User: The target is a type II toxin-antitoxin system RelE/ParE family toxin from Anaerovibrio.
Target sequence: MKYEVKILPQAWEDLARIMDWYRLSSSKESSLKVADNILKAISRLENFPKSGTMTPDDWLNQRGYRMVIADKHVAIYRFINEAIYVYHIFDMRQDYPEIFRHLEEE
Starting binder, a 76-residue minibinder: RAEAKSLLTKAKFVSPTEDGKEVAEAIHDFTNGEISPDEALEILRELRENSSDPNTRGLARVLILILEILEEEEEQ

Structure prediction before any mutation:
């Protein structure tokens, strides 16, 4: 059975910024490849919603956040009510647990 | 090329809003050859600029990038 994956607006904008960075700093081919890798990793959650890893932040983990890793990037998601919600996509070199926690604290 | 078509197929993550359905239709028509890349880009750019649905605007930005790259590669 496939579960619905809902990529939130801010996660789409994150992906677009990542694609722009690769297009400008590397190549158009690299930009497409990185986007494909990220979306492919997210797509596997349709069948394996709990396959993501725990975050490095216990507070986020207790709230149900998990991560899927695609090479140098992480997508942060939750599995709620039999659907997957993808909140943000970060570069692993960023302090992404701190950045996301501030967004969650409102 | 093949990576780009795979990405466009993954556009199934569209919003159920009327604007999200318009994105899905544009990508469907493009992949079936019923509209040109330029026609698809026109639709997506209009939605990126004018849609009140933030999900549609974000998805459109990603799809515009994909189509622009595809057209640039096919100029060869």
């Amino acid at each position: 059975m496939k579960y619905e994956v809902k990529i939130l607006p801010q996660a789409w904008e994150d992906l677009a910024r990542i694609m722009d960075w690769y297009r400008l700093s590397s190549s158009k081919e690299s930009s497409l490849k990185v986007a494909d890798n990220i979306l492919k990793a997210i797509s596997r959650l349709e069948n394996f919603p709990k396959s993501g890893t725990m975050t490095p932040d216990d507070w986020l983990n207790q709230r149900g956040y998990r991560m899927v890793i695609a090479d140098k990037h992480v997508a942060i998601y939750r599995f709620i009510n039999e659907a997957i919600y993808v909140y943000h996509i970060f570069d692993m070199r960023q302090d992404y647990p701190e950045i996301f926690r501030h967004l969650e604290e409102e | 090329r093949a990576e780009a078509k795979s990405l466009l197929t993954k556009a199934k993550f569209v919003s159920p809003t009327e604007d999200g359905k318009e994105v899905a239709e544009a990508i469907h028509d493009f992949t079936n050859g019923e509209i040109s890349p330029d026609e698809a880009l026109e639709i997506l750019r209009e939605l990126r600029e004018n849609s009140s649905d933030p999900n549609t605007r974000g998805l459109a930005r990603v799809l515009i990038l994909i189509l622009e790259i595809l057209e640039e590669e096919e100029e060869q």
Every structure and outcome discussed here is computed, a model's estimate of binding rather than a measurement. Does G58P with L59F improve binding, or is it a liability?

Expert: It's a liability: predicted binding is worse, so the starting design stays the parent. Both positions are in the binder's helix 4. P58 packs on the target's P9, W12 and E13, where G58 only grazes W12 and E13, and F59 stays on W12 as L59 does. But R48 loses its salt bridge with E13, and N55 its H-bond to the backbone of I7. Proline fits poorly inside a helix, which may be what disturbs these neighbours.

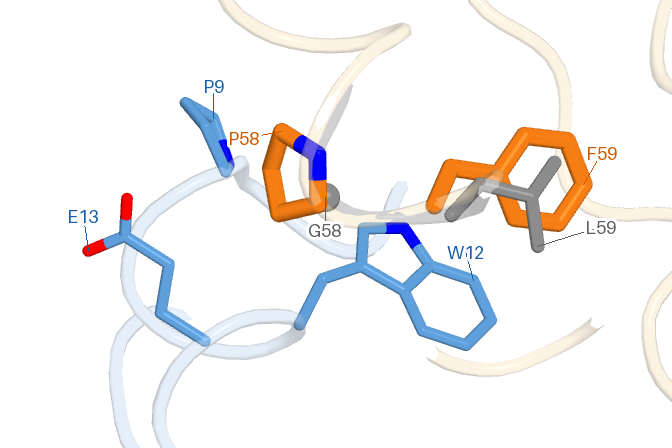
G58P and L59F beside target residues P9, W12 and E13, with the old side chains gray, the new ones orange and the target's blue. The close-ups each come from a single predicted structure, whose polar contacts are dashed; the text counts only contacts that most of the models share.

User: Real talk, is N55T with Q76E bad news for binding?

Expert: No, it's neutral news: the model sees about the same binding, and the parent stays. In helix 4, N55 H-bonds to the backbone of the target's I7; T55 gives that up and packs on P9. At the binder's tail, Q76 has no steady contact, while E76 forms a salt bridge with K28. One plausible reading is that the loss and the gain offset each other.

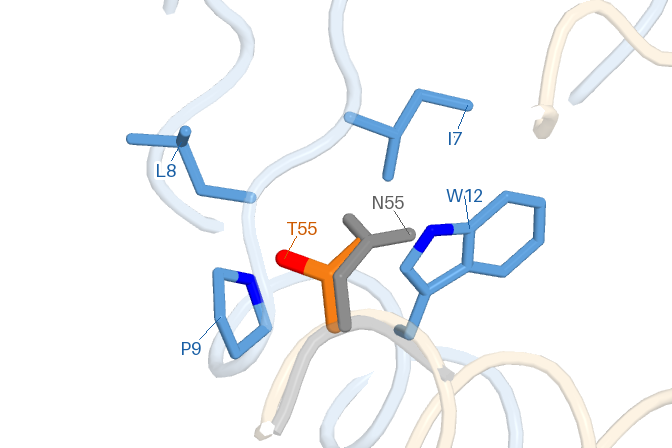
N55T, with target residues I7, L8, P9 and W12.

User: Is K10H with R61H expected to increase the affinity of the binder for the target?

Expert: No; no change is expected, and the parent stays. K10, in helix 1, has a salt bridge with the target's D36 and packs on L39 and K40. H10 keeps the packing and swaps the salt bridge for an H-bond to S43. R61, in helix 4, pairs with E13 and D20; H61 keeps only an H-bond to E13, plus the packing on A16. Histidine is still polar, which may be why the swap is tolerated.

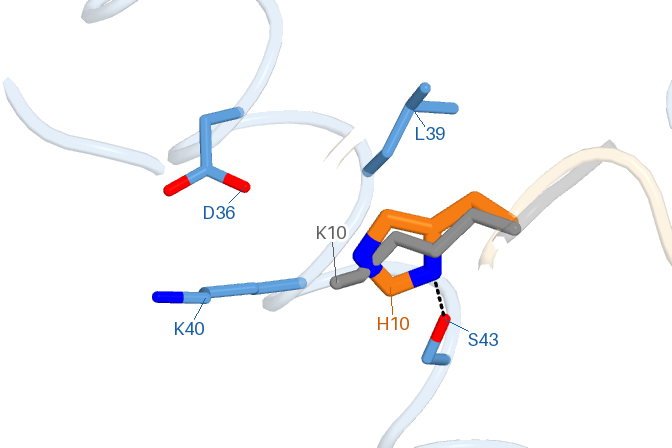
K10H, with target residues D36, L39, K40 and S43.

User: Does E3S with L7V improve binding, or is it a liability?

Expert: It improves binding, by a large predicted margin, and this design becomes the parent. Both residues are in helix 1. E3 only brushes the target's K33 and D36, and S3 only brushes L32. L7 packs on L32, A35 and D36; the smaller V7 keeps L32 and D36. Nearby, K10 now packs on D36 as well as pairing with it, and F13 reaches E46. The slimmer V7 may let its neighbours settle closer, but the two substitutions aren't separated.

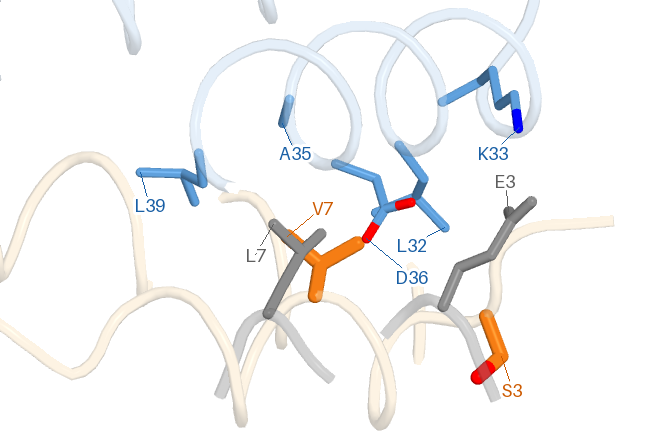
L7V and E3S, with target residues L32, K33, A35, D36 and L39.

User: Real talk, is R1Y with L59I bad news for binding?

Expert: Yes, predicted binding suffers badly, and the parent stays. Y1, at the binder's front end, merely grazes the target's E29, where R1 has no steady contact. In helix 4, I59 still packs on W12, just as L59 does. Elsewhere, K10 loses its packing on D36 and F13 its packing on W12, while V7 gains A35. Those shifts look too modest to explain so large a drop.

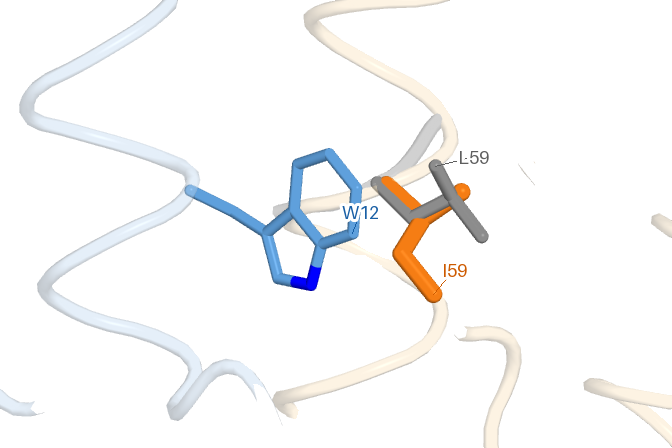
L59I, with target residue W12.

User: Is the set V7F, K10Q, P54A and L65H expected to increase the affinity of the binder for the target?

Expert: No; a large decrease is expected, and the parent stays. F7 leaves the target's L32 for A35 and L39, keeping D36. Q10 loses the salt bridge with D36 but gains an H-bond to S43. A54 still packs on P9, as P54 does. H65, in helix 4, keeps M19 and D20 but loses A16. The bulk of F7 may suit this spot poorly, though four substitutions together can't assign the blame.

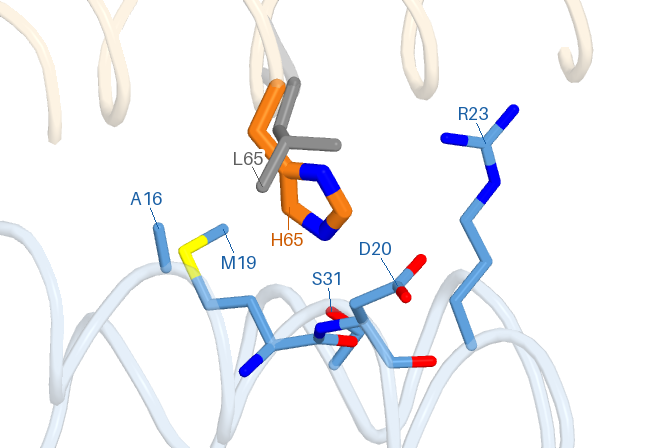
L65H, with target residues A16, M19, D20, R23 and S31.

User: Does the set L59A, L65E, I66K and E72Y improve binding, or is it a liability?

Expert: It's a liability, and a large one by prediction; the parent stays. All four sit in helix 4. In the parent, L59 packs on the target's W12, L65 on A16, M19 and D20, and I66 on L32, while E72 pairs with K28. For the variant, the model can't place the binder reliably, so its new contacts can't be read. A likely problem is putting charged E65 and K66 where greasy side chains pack.

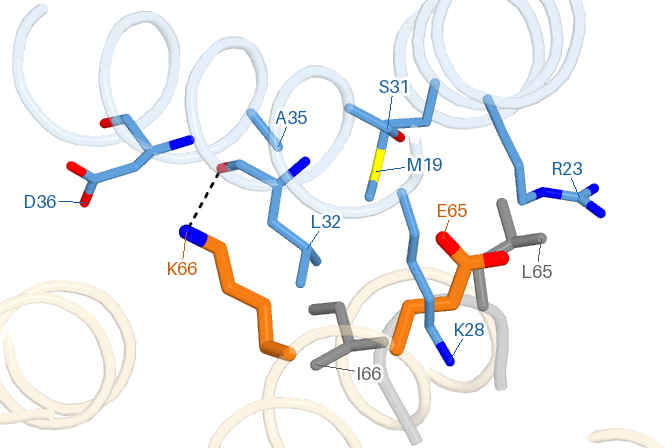
L65E and I66K, with target residues M19, R23, K28, S31, L32, A35 and D36.

User: Real talk, is K10L with E72R bad news for binding?

Expert: Yes, predicted binding suffers, plainly though not drastically, and the parent stays. L10 still packs on the target's L39 and picks up W12, but gives up D36, salt bridge included, and K40. In helix 4, E72 pairs with K28; R72 hardly contacts it. Arginine and lysine are both positive, so repulsion there is a reasonable suspect.

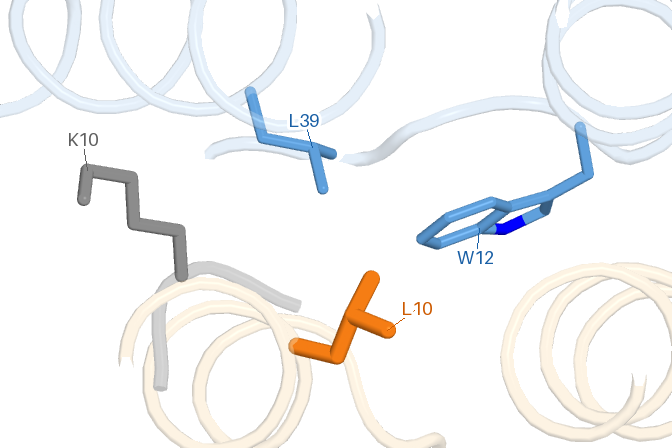
K10L, with target residues W12 and L39; the old binder is laid onto the new pose.

User: Is L65F with I66R expected to increase the affinity of the binder for the target?

Expert: No; a large decrease is expected, and the parent stays. These helix 4 neighbours pack on the target's A16, M19 and D20 (L65) and on L32 (I66). With F65 and R66 the model finds no trustworthy placement, so there are no new contacts to compare. R66 puts a charge where I66 packs on greasy L32, which probably hurts; F65 may add too much bulk.

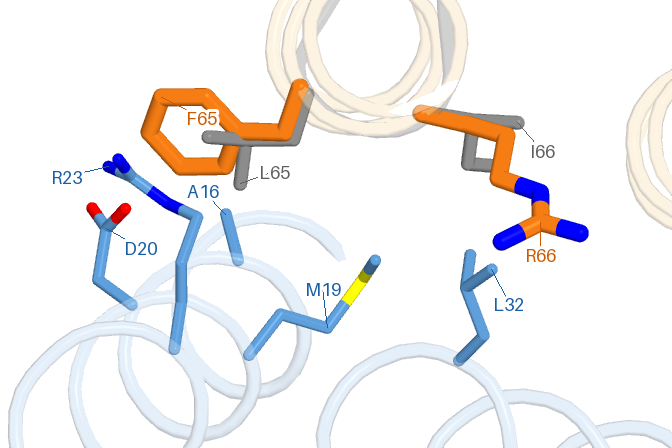
L65F and I66R, with target residues A16, M19, D20, R23 and L32; the variant is laid onto the earlier design's pose.

User: Does A2G with A4L improve binding, or is it a liability?

Expert: It's a liability: predicted binding is worse, and the parent stays. At the start of helix 1, A2 packs on the target's L32, and G2 has no side chain to do so. L4 packs on L32 and D36, where A4 only skims L32. Meanwhile V7 loses D36, and K10 loses both its packing and its salt bridge there. The larger L4 may be crowding them out.

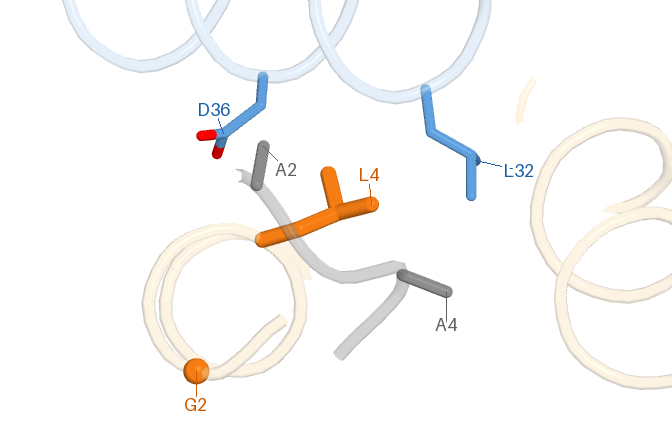
A4L and A2G, with target residues L32 and D36; the old binder is laid onto the new pose.

User: Real talk, is R1Y with V7K bad news for binding?

Expert: Yes, predicted binding suffers badly, and the parent stays. Y1 makes no steady contact, like R1 before it. K7 still packs on the target's L32 but not on D36, and no salt bridge with D36 appears despite the opposite charges. K10 also loses K40, and F13 trades E46 for L39. A charged side chain is probably a poor partner for L32.

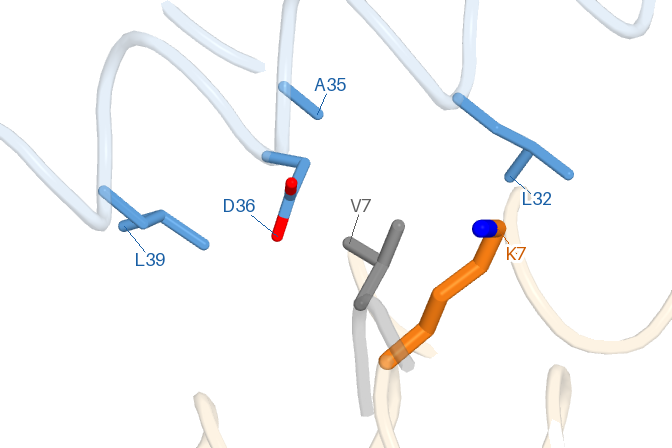
V7K, with target residues L32, A35, D36 and L39.

User: Is R48A with I69L expected to increase the affinity of the binder for the target?

Expert: No; a large decrease is expected, and the parent stays. R48, in helix 3, has a salt bridge with the target's E13, and A48 touches nothing steadily. In helix 4, I69 packs on R23, K28 and L32; L69 loses R23. N55 also drops its H-bond to the backbone of I7, and R61 its packing on A16. Losing the charge pair with E13 likely contributes, but I69L isn't tested apart from it.

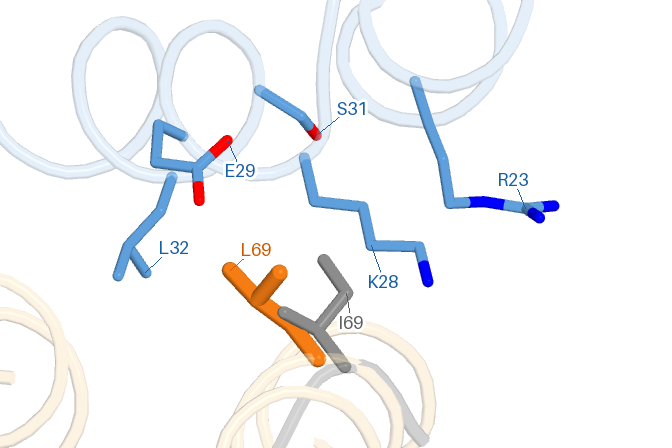
I69L, with target residues R23, K28, E29, S31 and L32.

User: Does the set S6A, R57Q, L59M and I69L improve binding, or is it a liability?

Expert: It's a liability, again a large one by prediction, and the parent stays. S6 and R57 only skim the target's D36 and E13, and A6 and Q57 lose even that. M59 stays on W12. L69 once more keeps K28 and L32 without R23. K10 loses D36 entirely, along with L39. That lost charge pair may matter, but the contacts don't show which substitution causes it.

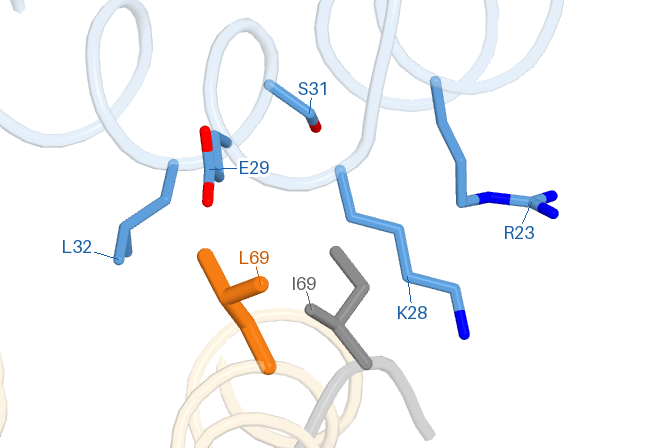
I69L in this set, with target residues R23, K28, E29, S31 and L32.

User: Real talk, is R61M with E73D bad news for binding?

Expert: Yes, predicted binding suffers badly, and the parent stays. R61 has salt bridges with the target's E13 and D20 and packs on A16. M61 packs on E13 and A16 but, being uncharged, can't pair with either acid, a likely cost. D73 gains a salt bridge with K28, yet sits near E29, which is also negative. R48 loses its salt bridge with E13 too.

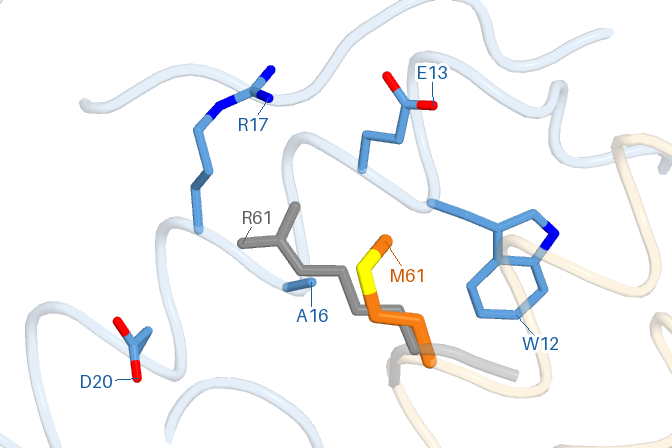
R61M, with target residues W12, E13, A16, R17 and D20.

User: Is the set E18M, P54A, L59M and L65V expected to increase the affinity of the binder for the target?

Expert: Yes, an increase is expected, a plain one, and this design becomes the parent. Position 18, in helix 2, has no steady target contact before or after. A54 keeps P9, and M59 keeps W12. V65 holds only M19, where L65 also packs on A16 and D20. A4 now packs on L32, and F13 swaps W12 for I42. These contacts don't clearly explain the gain, and no single substitution can claim it.

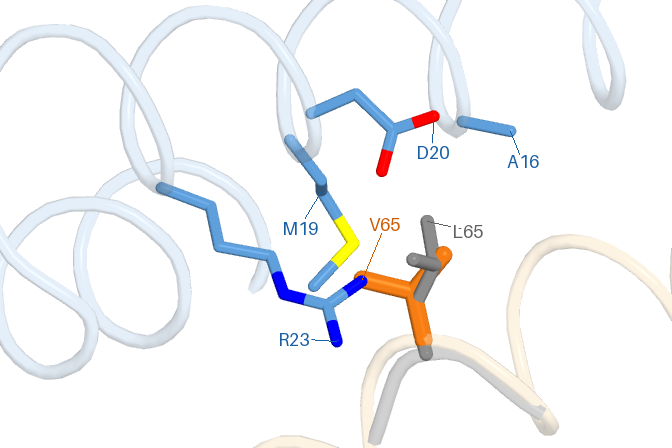
L65V, with target residues A16, M19, D20 and R23.

User: Does the set V7W, K10W, G58W and E72Q improve binding, or is it a liability?

Expert: It's a liability, with a large predicted loss, and the parent stays. W7 loses V7's steady contacts with the target's L32 and D36. W10 still packs on D36 and L39 but has no salt bridge. W58 gains W12, E13 and A16, and Q72 replaces a salt bridge to K28 with an H-bond. Tryptophan is probably too big for position 7, and W58's added contacts don't make up the difference.

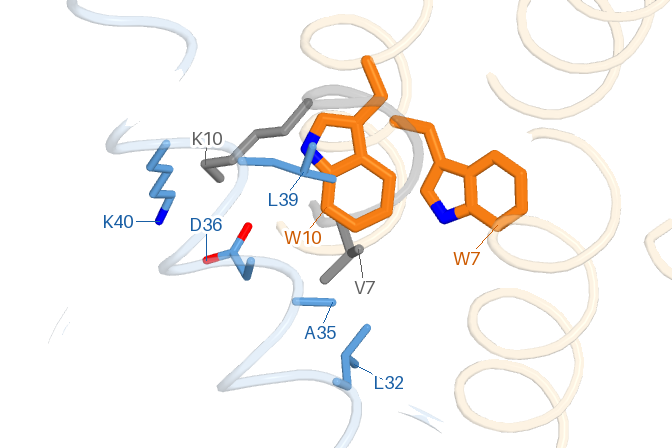
K10W and V7W, with target residues L32, A35, D36, L39 and K40.

User: Real talk, is the set V7I, F13V, A54G and E72D bad news for binding?

Expert: Yes, predicted binding suffers badly, and the parent stays. I7 keeps V7's contacts with the target's L32 and D36. F13, in the loop after helix 1, packs on V5, I7, I42, S43 and E46; V13 holds none of them. G54 just grazes P9, and D72 packs on K28 without the salt bridge. The small V13 probably can't fill the space F13 does, though the other substitutions may add to the loss.

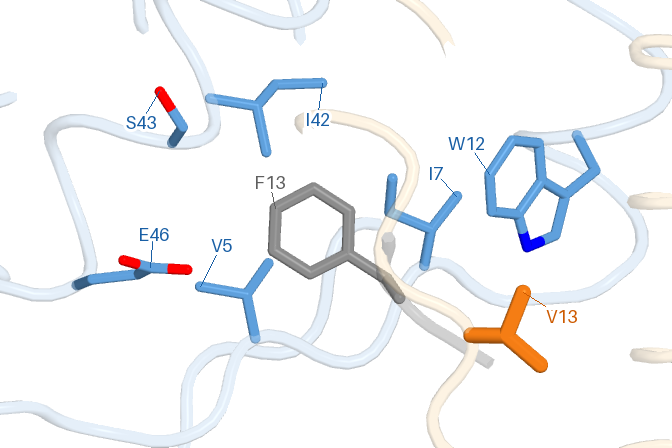
F13V, with target residues V5, I7, W12, I42, S43 and E46.

User: Which design is best overall?

Expert: The one carrying E3S, L7V, E18M, P54A, L59M and L65V, predicted to bind far better than the starting design.
Best design: RASAKSVLTKAKFVSPTMDGKEVAEAIHDFTNGEISPDEALEILRELRENSSDANTRGMARVLIVILEILEEEEEQ

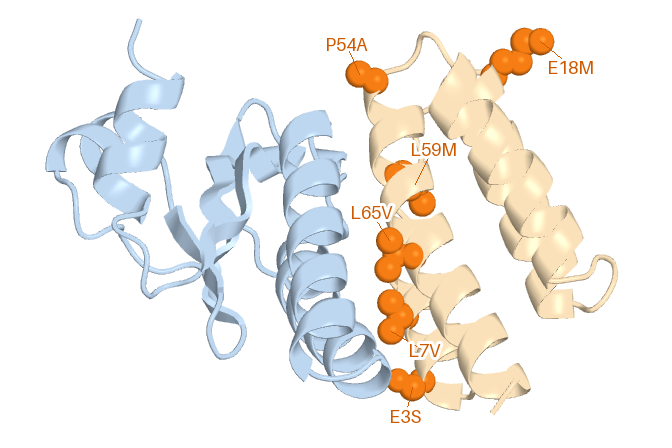
The whole complex, target pale blue and binder pale orange, with the side chains that differ from the start as orange spheres.

User: So what does this target want from a binder?

Expert: The predictions favor greasy side chains of the right size along one face. Position 7 does best as valine, against L32 and D36; every set with phenylalanine, tryptophan or lysine there fares far worse. F13 fills a pocket-like cluster around V5, I7 and I42, and the one set that shrinks it loses badly. Helix 4 wants uncharged, greasy residues at 59, 65 and 66, facing W12, M19 and L32. M59 and V65 are in the best design, but M59 also appears in a losing set, so neither is proven helpful alone.

Around that face, charges should answer the target's own: K10 to D36, R48 and R61 to E13, R61 to D20, E68 to R23, and E72 to K28. Histidine at 10 and 61 together looks tolerable; leucine at 10 and methionine at 61 appear only in losing sets. Avoid positive charge beside K28, proline at 58, and charge or excess bulk at 65. I69 is best left alone, since both sets with leucine there lose, though always alongside other substitutions.